Substitutions in a nanobody against Activating signal cointegrator

Target, Activating signal cointegrator (possibly a single domain): MTIHIVAIQPDYFQPVLKRERRAVLLNEGDYIKEDFLFIREFVFDDTGKNPPTATGACVAGVITDVYKTGTGDVLLSFDLLFVYSYVLINWGLTRGDLLKLSIYPDFLEELFTAHPHSPVFYAIAYRMIEEADL

Starting nanobody: QVQLQESGGGLVQPGGSLRLSCIASGRIGSDYIVGWFRQVPGKERTFVSGIAESNDQTYYVNSVKGRFTISRDRAKNTVYLQMNSLKPEDTAVYYCAALNVDTRYAYWGQGTQVTVSS

Predicted structure:
């Protein structure tokens, strides 16, 4: 399994973060059903005053469907593994999310390899320790 | 400890083309965007175009879309900016940069002058 790291803008990202949207439309790429998806929220100012930057919010999923359009755009449908937002206090990882992560043991390894020192990696570790103490 | 070195600047007429190159002297991490900023004397540096290390996603400001193309050669650790249909407004010092998208820490090149003039 491979992890695909993608960036989308806030207006498209926010419903995904709220667990309302389970799909993302991308311009191109070679995606495979059952691969991992790591979606980061990026802000980009087309005027050039600010470069692209991450907000700290992200969503992880497993790709369930890949639909390629005639123009080369790709619509990915996915099952949600978790949501995370640095702005939201201790938010993102439910007990259900931790149970899902247990059946995808390669996800954290793939995330760490592709995106070392990710803040979300440490948030997951903290949440798992917290759940184990209960 | 990444060093960036630009090349390819010069003087061209309006409508002309230049290709900028940026060679990195070390490994750039996956949390970085590598690309180009430009600066006109007396003004702040502004972002022009970049390519994300993690997924090769490209970014362009509106003023250069359709005219500039960013690309990379991973074997040579080099990022290119192909600049077509150049306008006098594109005159600036162009800096290669590697910008950490999370911390906003950046490595900078020394700059290369691009002048578009009749």
């Amino acid at each position: 399994m491979t992890i695909h790291i993608v960036a989308i803008q806030p207006d498209y990202f926010q419903p995904v973060l709220k667990r309302e949207r389970r799909a993302v439309l991308l311009n191109e790429g070679d995606y495979i059903k059952e691969d991992f998806l790591f979606i980061r929220e990026f802000v980009f100012d087309d005027t050039g005053k600010n470069p692209p930057t991450a907000t700290g919010a992200c969503v992880a999923g497993v790709i369930t469907d890949v639909y390629k359009t005639g123009t080369g755009d790709v619509l990915l449908s996915f099952d949600l593994l978790f949501v995370y937002s640095y702005v939201l206090i201790n938010w993102g990882l439910t007990r259900g999310d931790l149970l899902k992560l247990s059946i995808y043991p390669d996800f954290l390894e793939e995330l760490f390899t592709a995106h070392p020192h990710s803040p979300v990696f440490y948030a997951i570790a903290y949440r798992m320790i917290e759940e184990a103490d209960l | 400890q990444v060093q960036l070195q630009e090349s390819g600047g010069g003087l061209v007429q309006p409508g002309g083309s230049l290709r900028l190159s940026c060679i990195a002297s070390g490994r750039i991490g996956s949390d970085y965007i590598v690309g180009w900023f430009r600066q006109v004397p007396g003004k702040e540096r502004t972002f022009v175009s970049g390519i994300a290390e993690s997924n090769d996603q490209t970014y362009y400001v509106n003023s250069v879309k359709g005219r500039f193309t960013i690309s990379r050669d991973r074997a040579k650790n080099t990022v290119y900016l192909q600049m077509n249909s150049l306008k006098p407004e594109d005159t600036a010092v162009y800096y290669c940069a590697a910008l950490n998208v999370d911390t906003r820490y950046a490595y900078w090149g020394q700059g290369t002058q691009v002048t578009v003039s009749s």

The site combined target strand residues I5, R40 and F42, a loop running from F44 to A54, and the pair A114 and H115. All three nanobody CDRs and several framework residues touched it. Numbering is sequential along each chain rather than by an antibody scheme.

All structures and effects here were computed from models of the interface, and none was measured. Each mutant was compared with the parent, the best design up to that point.

Mutant 1. N55F replaced a CDR2 asparagine that hydrogen-bonded to the backbone of target I5. Predicted affinity fell sharply, and the substitution was dropped. No reliable complex emerged, perhaps because a phenyl ring is bulky and cannot supply that hydrogen bond.

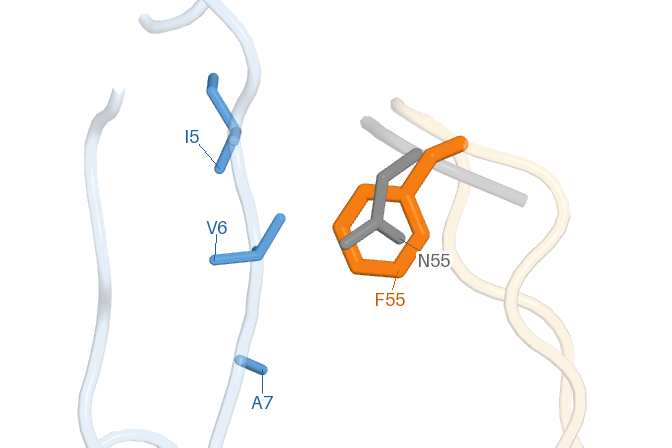
N55F on the parent's pose near target I5, V6 and A7, with the old side chain gray, the new one orange and target residues blue. The close-ups each come from a single predicted structure, whose polar contacts are dashed; the discussion ignores those that don't recur across predictions.

Mutant 2. S30T altered a CDR1 serine hydrogen-bonded to the backbone of target A114. Predicted affinity barely moved, so the parent stayed. Threonine kept the hydroxyl and the bond, and its extra methyl apparently added nothing.

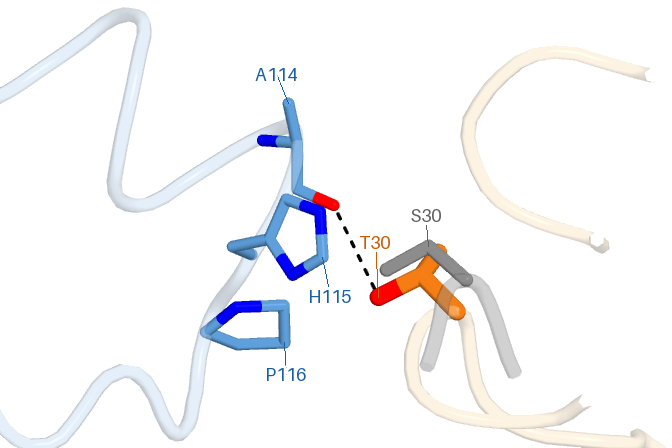
S30T beside target A114, H115 and P116.

Mutant 3. D31Y/D102W changed two aspartates: CDR1 D31 lay against target H115 and hydrogen-bonded to it, while CDR3 D102 formed a salt bridge with target R40. The pair was predicted to weaken binding greatly and was discarded. The docking became uncertain, and either large ring could have been responsible.

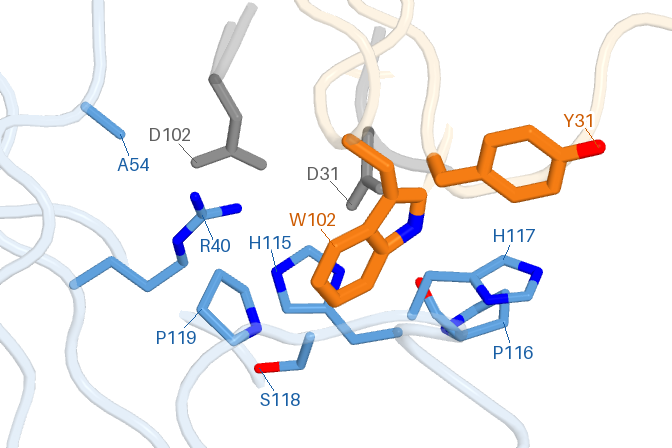
D31Y/D102W on the parent's pose, with target R40, A54 and H115 to P119.

Mutant 4. D31N swapped the aspartate touching target H115 for its neutral amide. Predicted affinity rose, and this became the parent. The nanobody shifted: N31 rested on target I5 and paired backbones with it, while binder S30 touched target V6 and paired backbones with A7. Binder R27 gained a salt bridge to target D30, although binder N55 lost its bond to I5. The gain probably reflected this new seating along the target strand more than the amide alone.

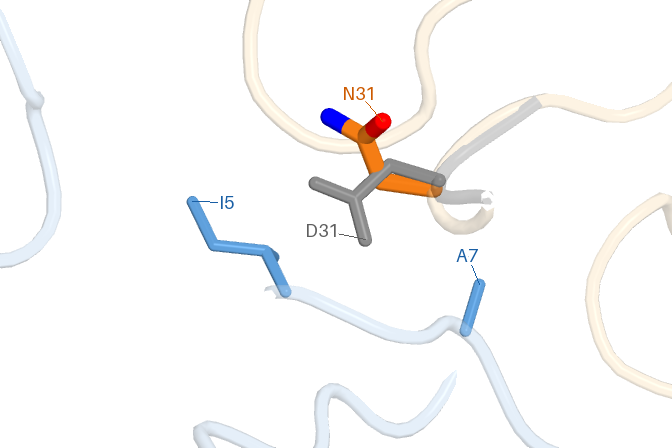
D31N near target I5 and A7, with the old binder laid onto the new pose.

Mutant 5. N55Y replaced the asparagine that now hydrogen-bonded to target Q9. The result was a large predicted loss, and N55 was retained. As with phenylalanine, the complex could not be placed reliably. A hydroxyl did not rescue the ring, suggesting that this position needed a compact polar group.

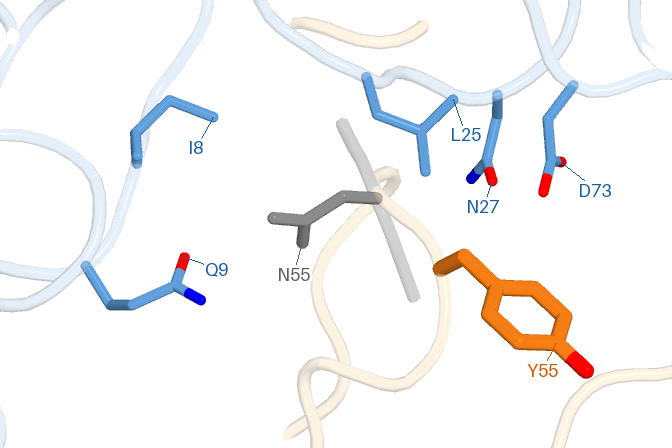
N55Y on the parent's pose, among target I8, Q9, L25, N27 and D73.

Mutant 6. I33W enlarged a CDR1 residue that sat against target F42 and P52. This mutant was expected to be a much weaker binder and was set aside. Tryptophan kept both contacts and reached target A7, but binder S30 lost a hydrogen bond to target Y31, and binder Y59 left F42. The indole probably displaced its neighbours.

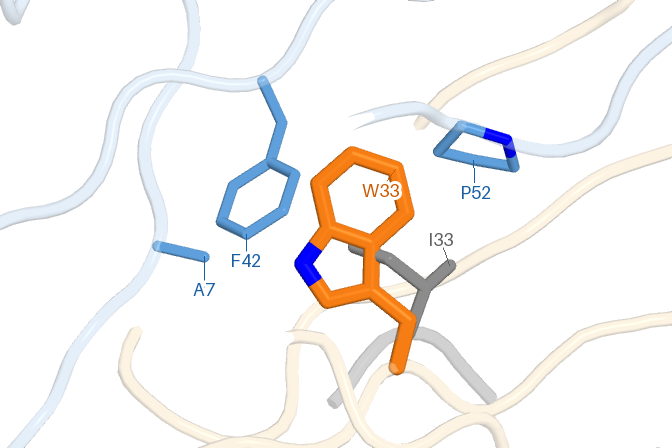
I33W with target A7, F42 and P52.

Mutant 7. D56A/V101I changed CDR2 D56, hydrogen-bonded to target N27, and CDR3 V101, which only grazed target A7, F42 and A54. Predicted affinity decreased steeply, and neither was kept. With no trustworthy structure, the missing hydrogen-bonding group could not be separated from the added bulk.

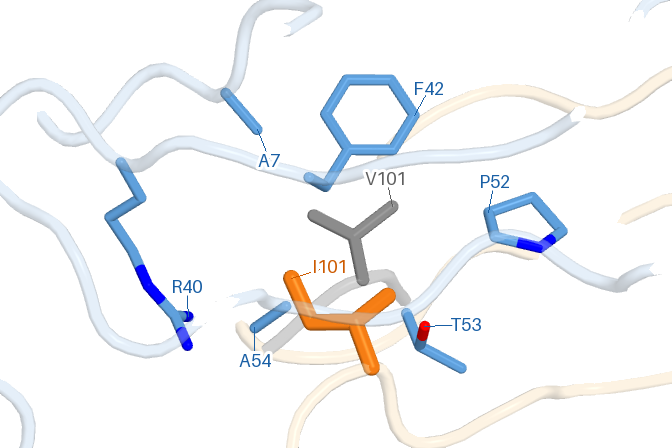
V101I near target A7, R40, F42 and P52 to A54.

Mutant 8. Y59F/D102P altered CDR2 Y59, lying against target F42 and F44, and the aspartate paired with target R40. Binding was predicted to weaken, so the parent stood. F59 kept both aromatic contacts, but P102 merely leaned on R40, and the salt bridge from binder R27 to target D30 disappeared. Leaving R40 without a polar partner was a plausible cost, though neither substitution was tested alone.

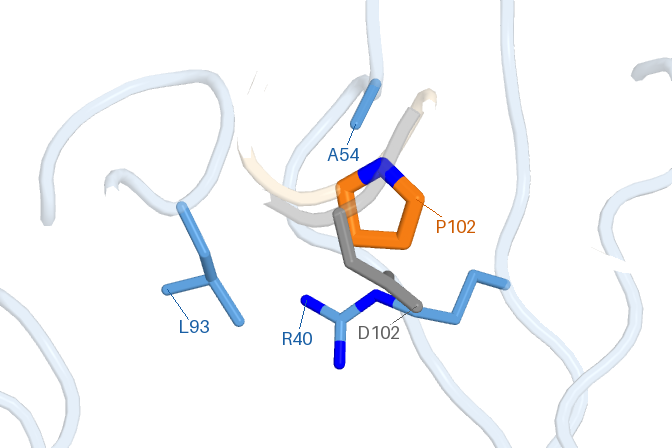
D102P near target R40, A54 and L93, with the old binder laid onto the new pose.

Mutant 9. S54A/D102N changed the same aspartate along with CDR2 S54, which hydrogen-bonded to the backbone of target A7 and paired backbones with N27. Predicted affinity increased, and both were carried forward. Binder A54 lost the bond to A7 but kept the pairing. N102 hydrogen-bonded to target R40 and lay against it, while binder V61 reached target F44. A neutral amide apparently sufficed for R40, but the credit could not be divided.

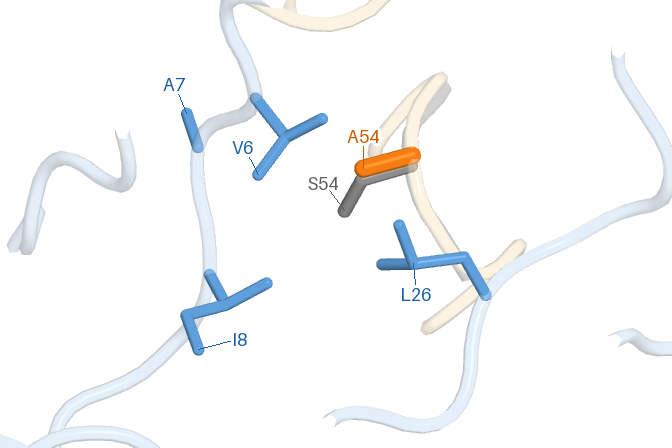
S54A beside target V6, A7, I8 and L26.

Mutant 10. I33L rearranged the side chain touching target F42 and P52 without changing its size. A predicted loss followed, and isoleucine stayed. Leucine kept both contacts, but binder V101 left target P52 and T53, and framework F47 lost its backbone bond to target G48. Branching farther from the backbone may have unsettled the packing against this loop.

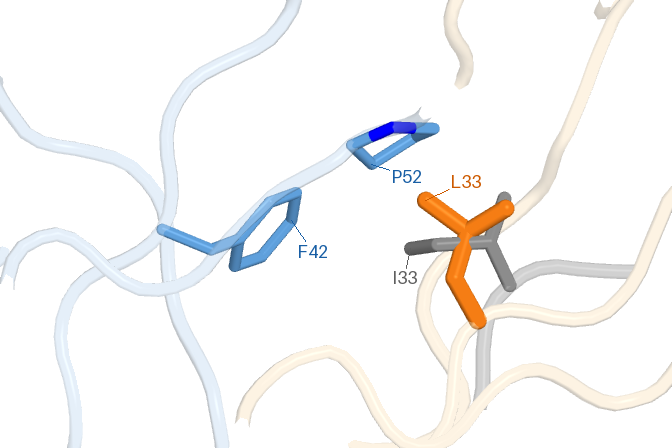
I33L with target F42 and P52.

Mutant 11. I33W put tryptophan at the same F42 and P52 contact, now in the newer parent. Predicted affinity again fell heavily, and it was rejected. The ring also reached target F44, but framework F37 and F47 lost target P51 and P52, respectively, and binder S30 lost its pairing with target A7. Crowding again seemed likely.

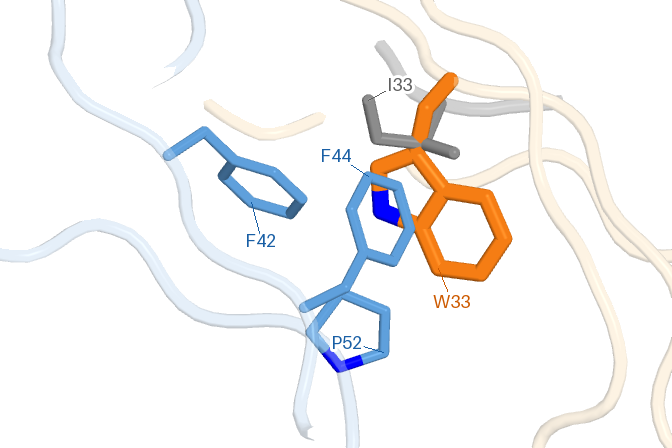
I33W with target F42, F44 and P52.

Mutant 12. R27K exchanged the CDR1 arginine salt-bridged to target D30 for another positive residue. Predicted binding was essentially unchanged, and the parent remained. Lysine only brushed D30, while hydrogen bonds appeared from binder Q57 to target Q9 and from binder N102 to target E130. Either these compensated or the bridge contributed little.

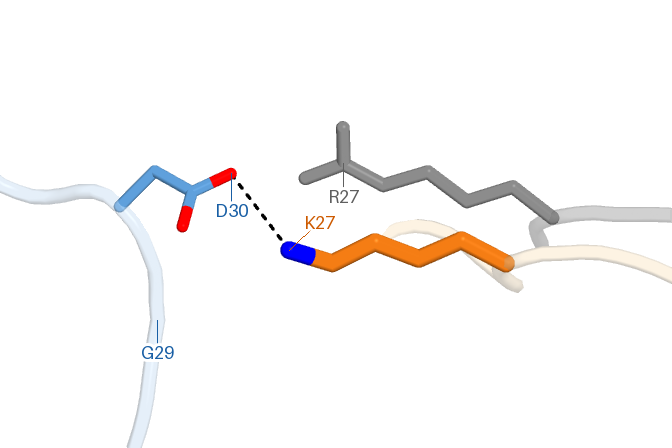
R27K near target G29 and D30.

Mutant 13. S30V/Q57M replaced binder S30, which touched target V6 and paired backbones with A7, and CDR2 Q57, which rested on target Q9. The pair was expected to bind far more weakly and was abandoned. No dependable pose was found. Both substitutions removed polar groups, and this mutant could not show which mattered.

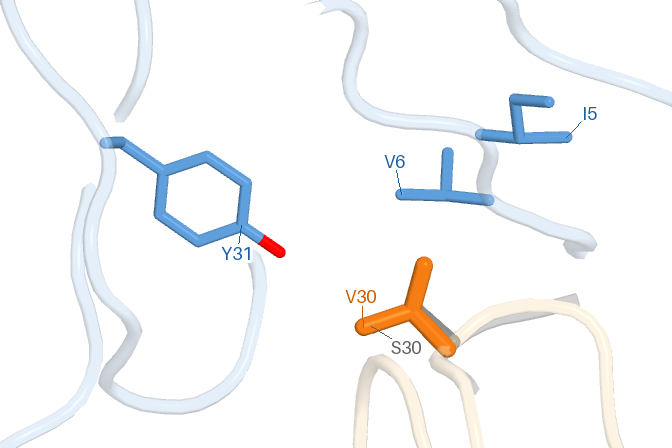
S30V on the parent's pose, with target I5, V6 and Y31.

Mutant 14. I33V trimmed one carbon from the side chain against target F42 and P52. It was predicted to strengthen binding and became the parent. Valine made the same contacts, so these did not explain the gain. Together with leucine and tryptophan, it suggested a tight space suited to a small, beta-branched residue.

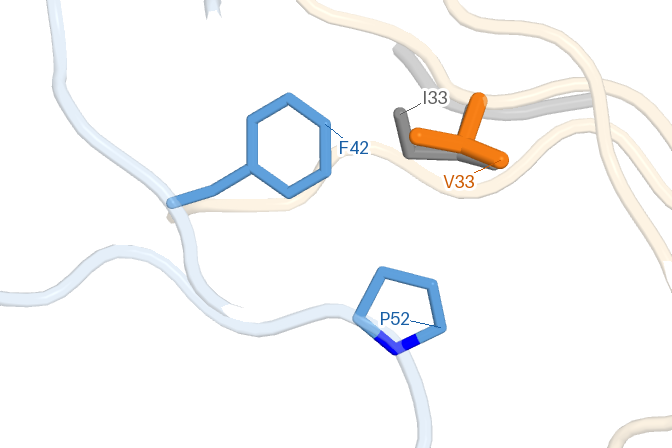
I33V with target F42 and P52.

Mutant 15. N31D/Y59S changed binder N31, which lay on target I5, paired backbones with it and hydrogen-bonded to D133, and binder Y59, which touched target F42 and F44. Predicted affinity held about level, and the parent was kept. D31 touched target I5 and V6 without either hydrogen bond, and S59 touched only F44. Binder V33 gained target F44 and binder K65 formed a salt bridge with target D46, possibly offsetting the losses.

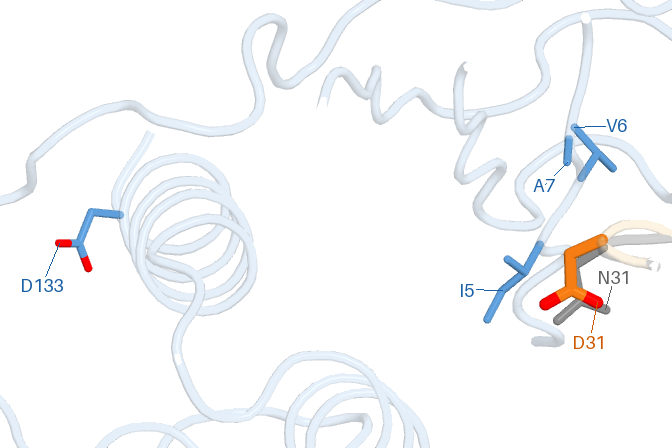
N31D near target I5, V6, A7 and D133.

Mutant 16. S30V alone replaced the serine that touched target V6, paired backbones with A7 and hydrogen-bonded to Y31. Predicted affinity dropped sharply, so serine stayed. Valine barely reached target V6 and Y31 and made neither bond. The pairing of binder N31 with target I5 and the salt bridge from binder R27 to target D30 also went. The hydroxyl probably helped seat CDR1; threonine, which has one, had been tolerated, though only in the original pose.

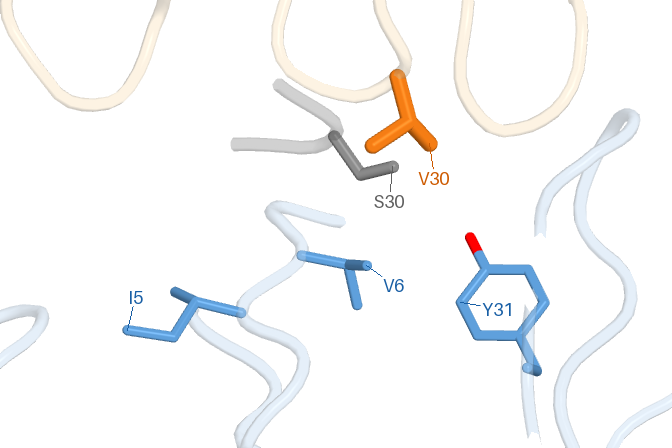
S30V with target I5, V6 and Y31.

The best design overall was mutant 14, carrying D31N/I33V/S54A/D102N, with a confidently modelled interface and a large predicted gain over the start.

Final nanobody: QVQLQESGGGLVQPGGSLRLSCIASGRIGSNYVVGWFRQVPGKERTFVSGIAEANDQTYYVNSVKGRFTISRDRAKNTVYLQMNSLKPEDTAVYYCAALNVNTRYAYWGQGTQVTVSS

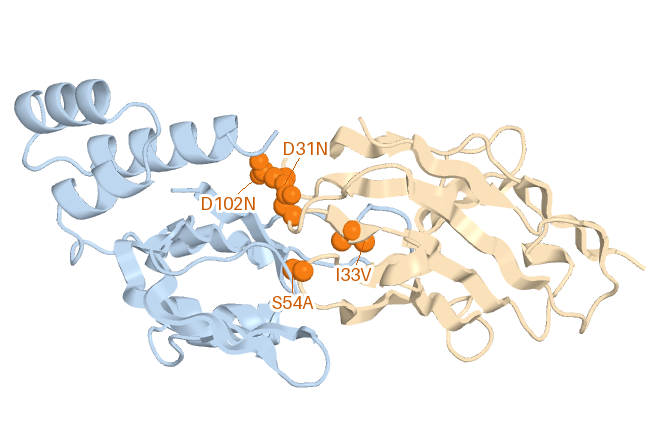
The final complex, with the target pale blue, the binder pale orange and side chains that differ from the start as orange spheres.

The predictions favored a binder that laid CDR1 along target I5 to A7 through backbone hydrogen bonds, with serine at 30 and asparagine at 31, although aspartate was later tolerated there alongside Y59S. Target F42, F44, P51 and P52 formed a hydrophobic patch covered by binder V33, F37, F47, Y59, L99 and V101, and position 33 did best when small and beta-branched. Target Q9 and N27 were met by polar CDR2 residues at 55 to 57 and the backbone of binder A54. Target R40 was served by a polar partner at 102 that did not need a charge, and binder position 27 accepted either arginine or lysine. The predictions argued against aromatic rings at binder 33 and 55, leucine at 33 and valine at 30, and, less certainly because they came in pairs, large rings at 31 and 102 or proline at 102.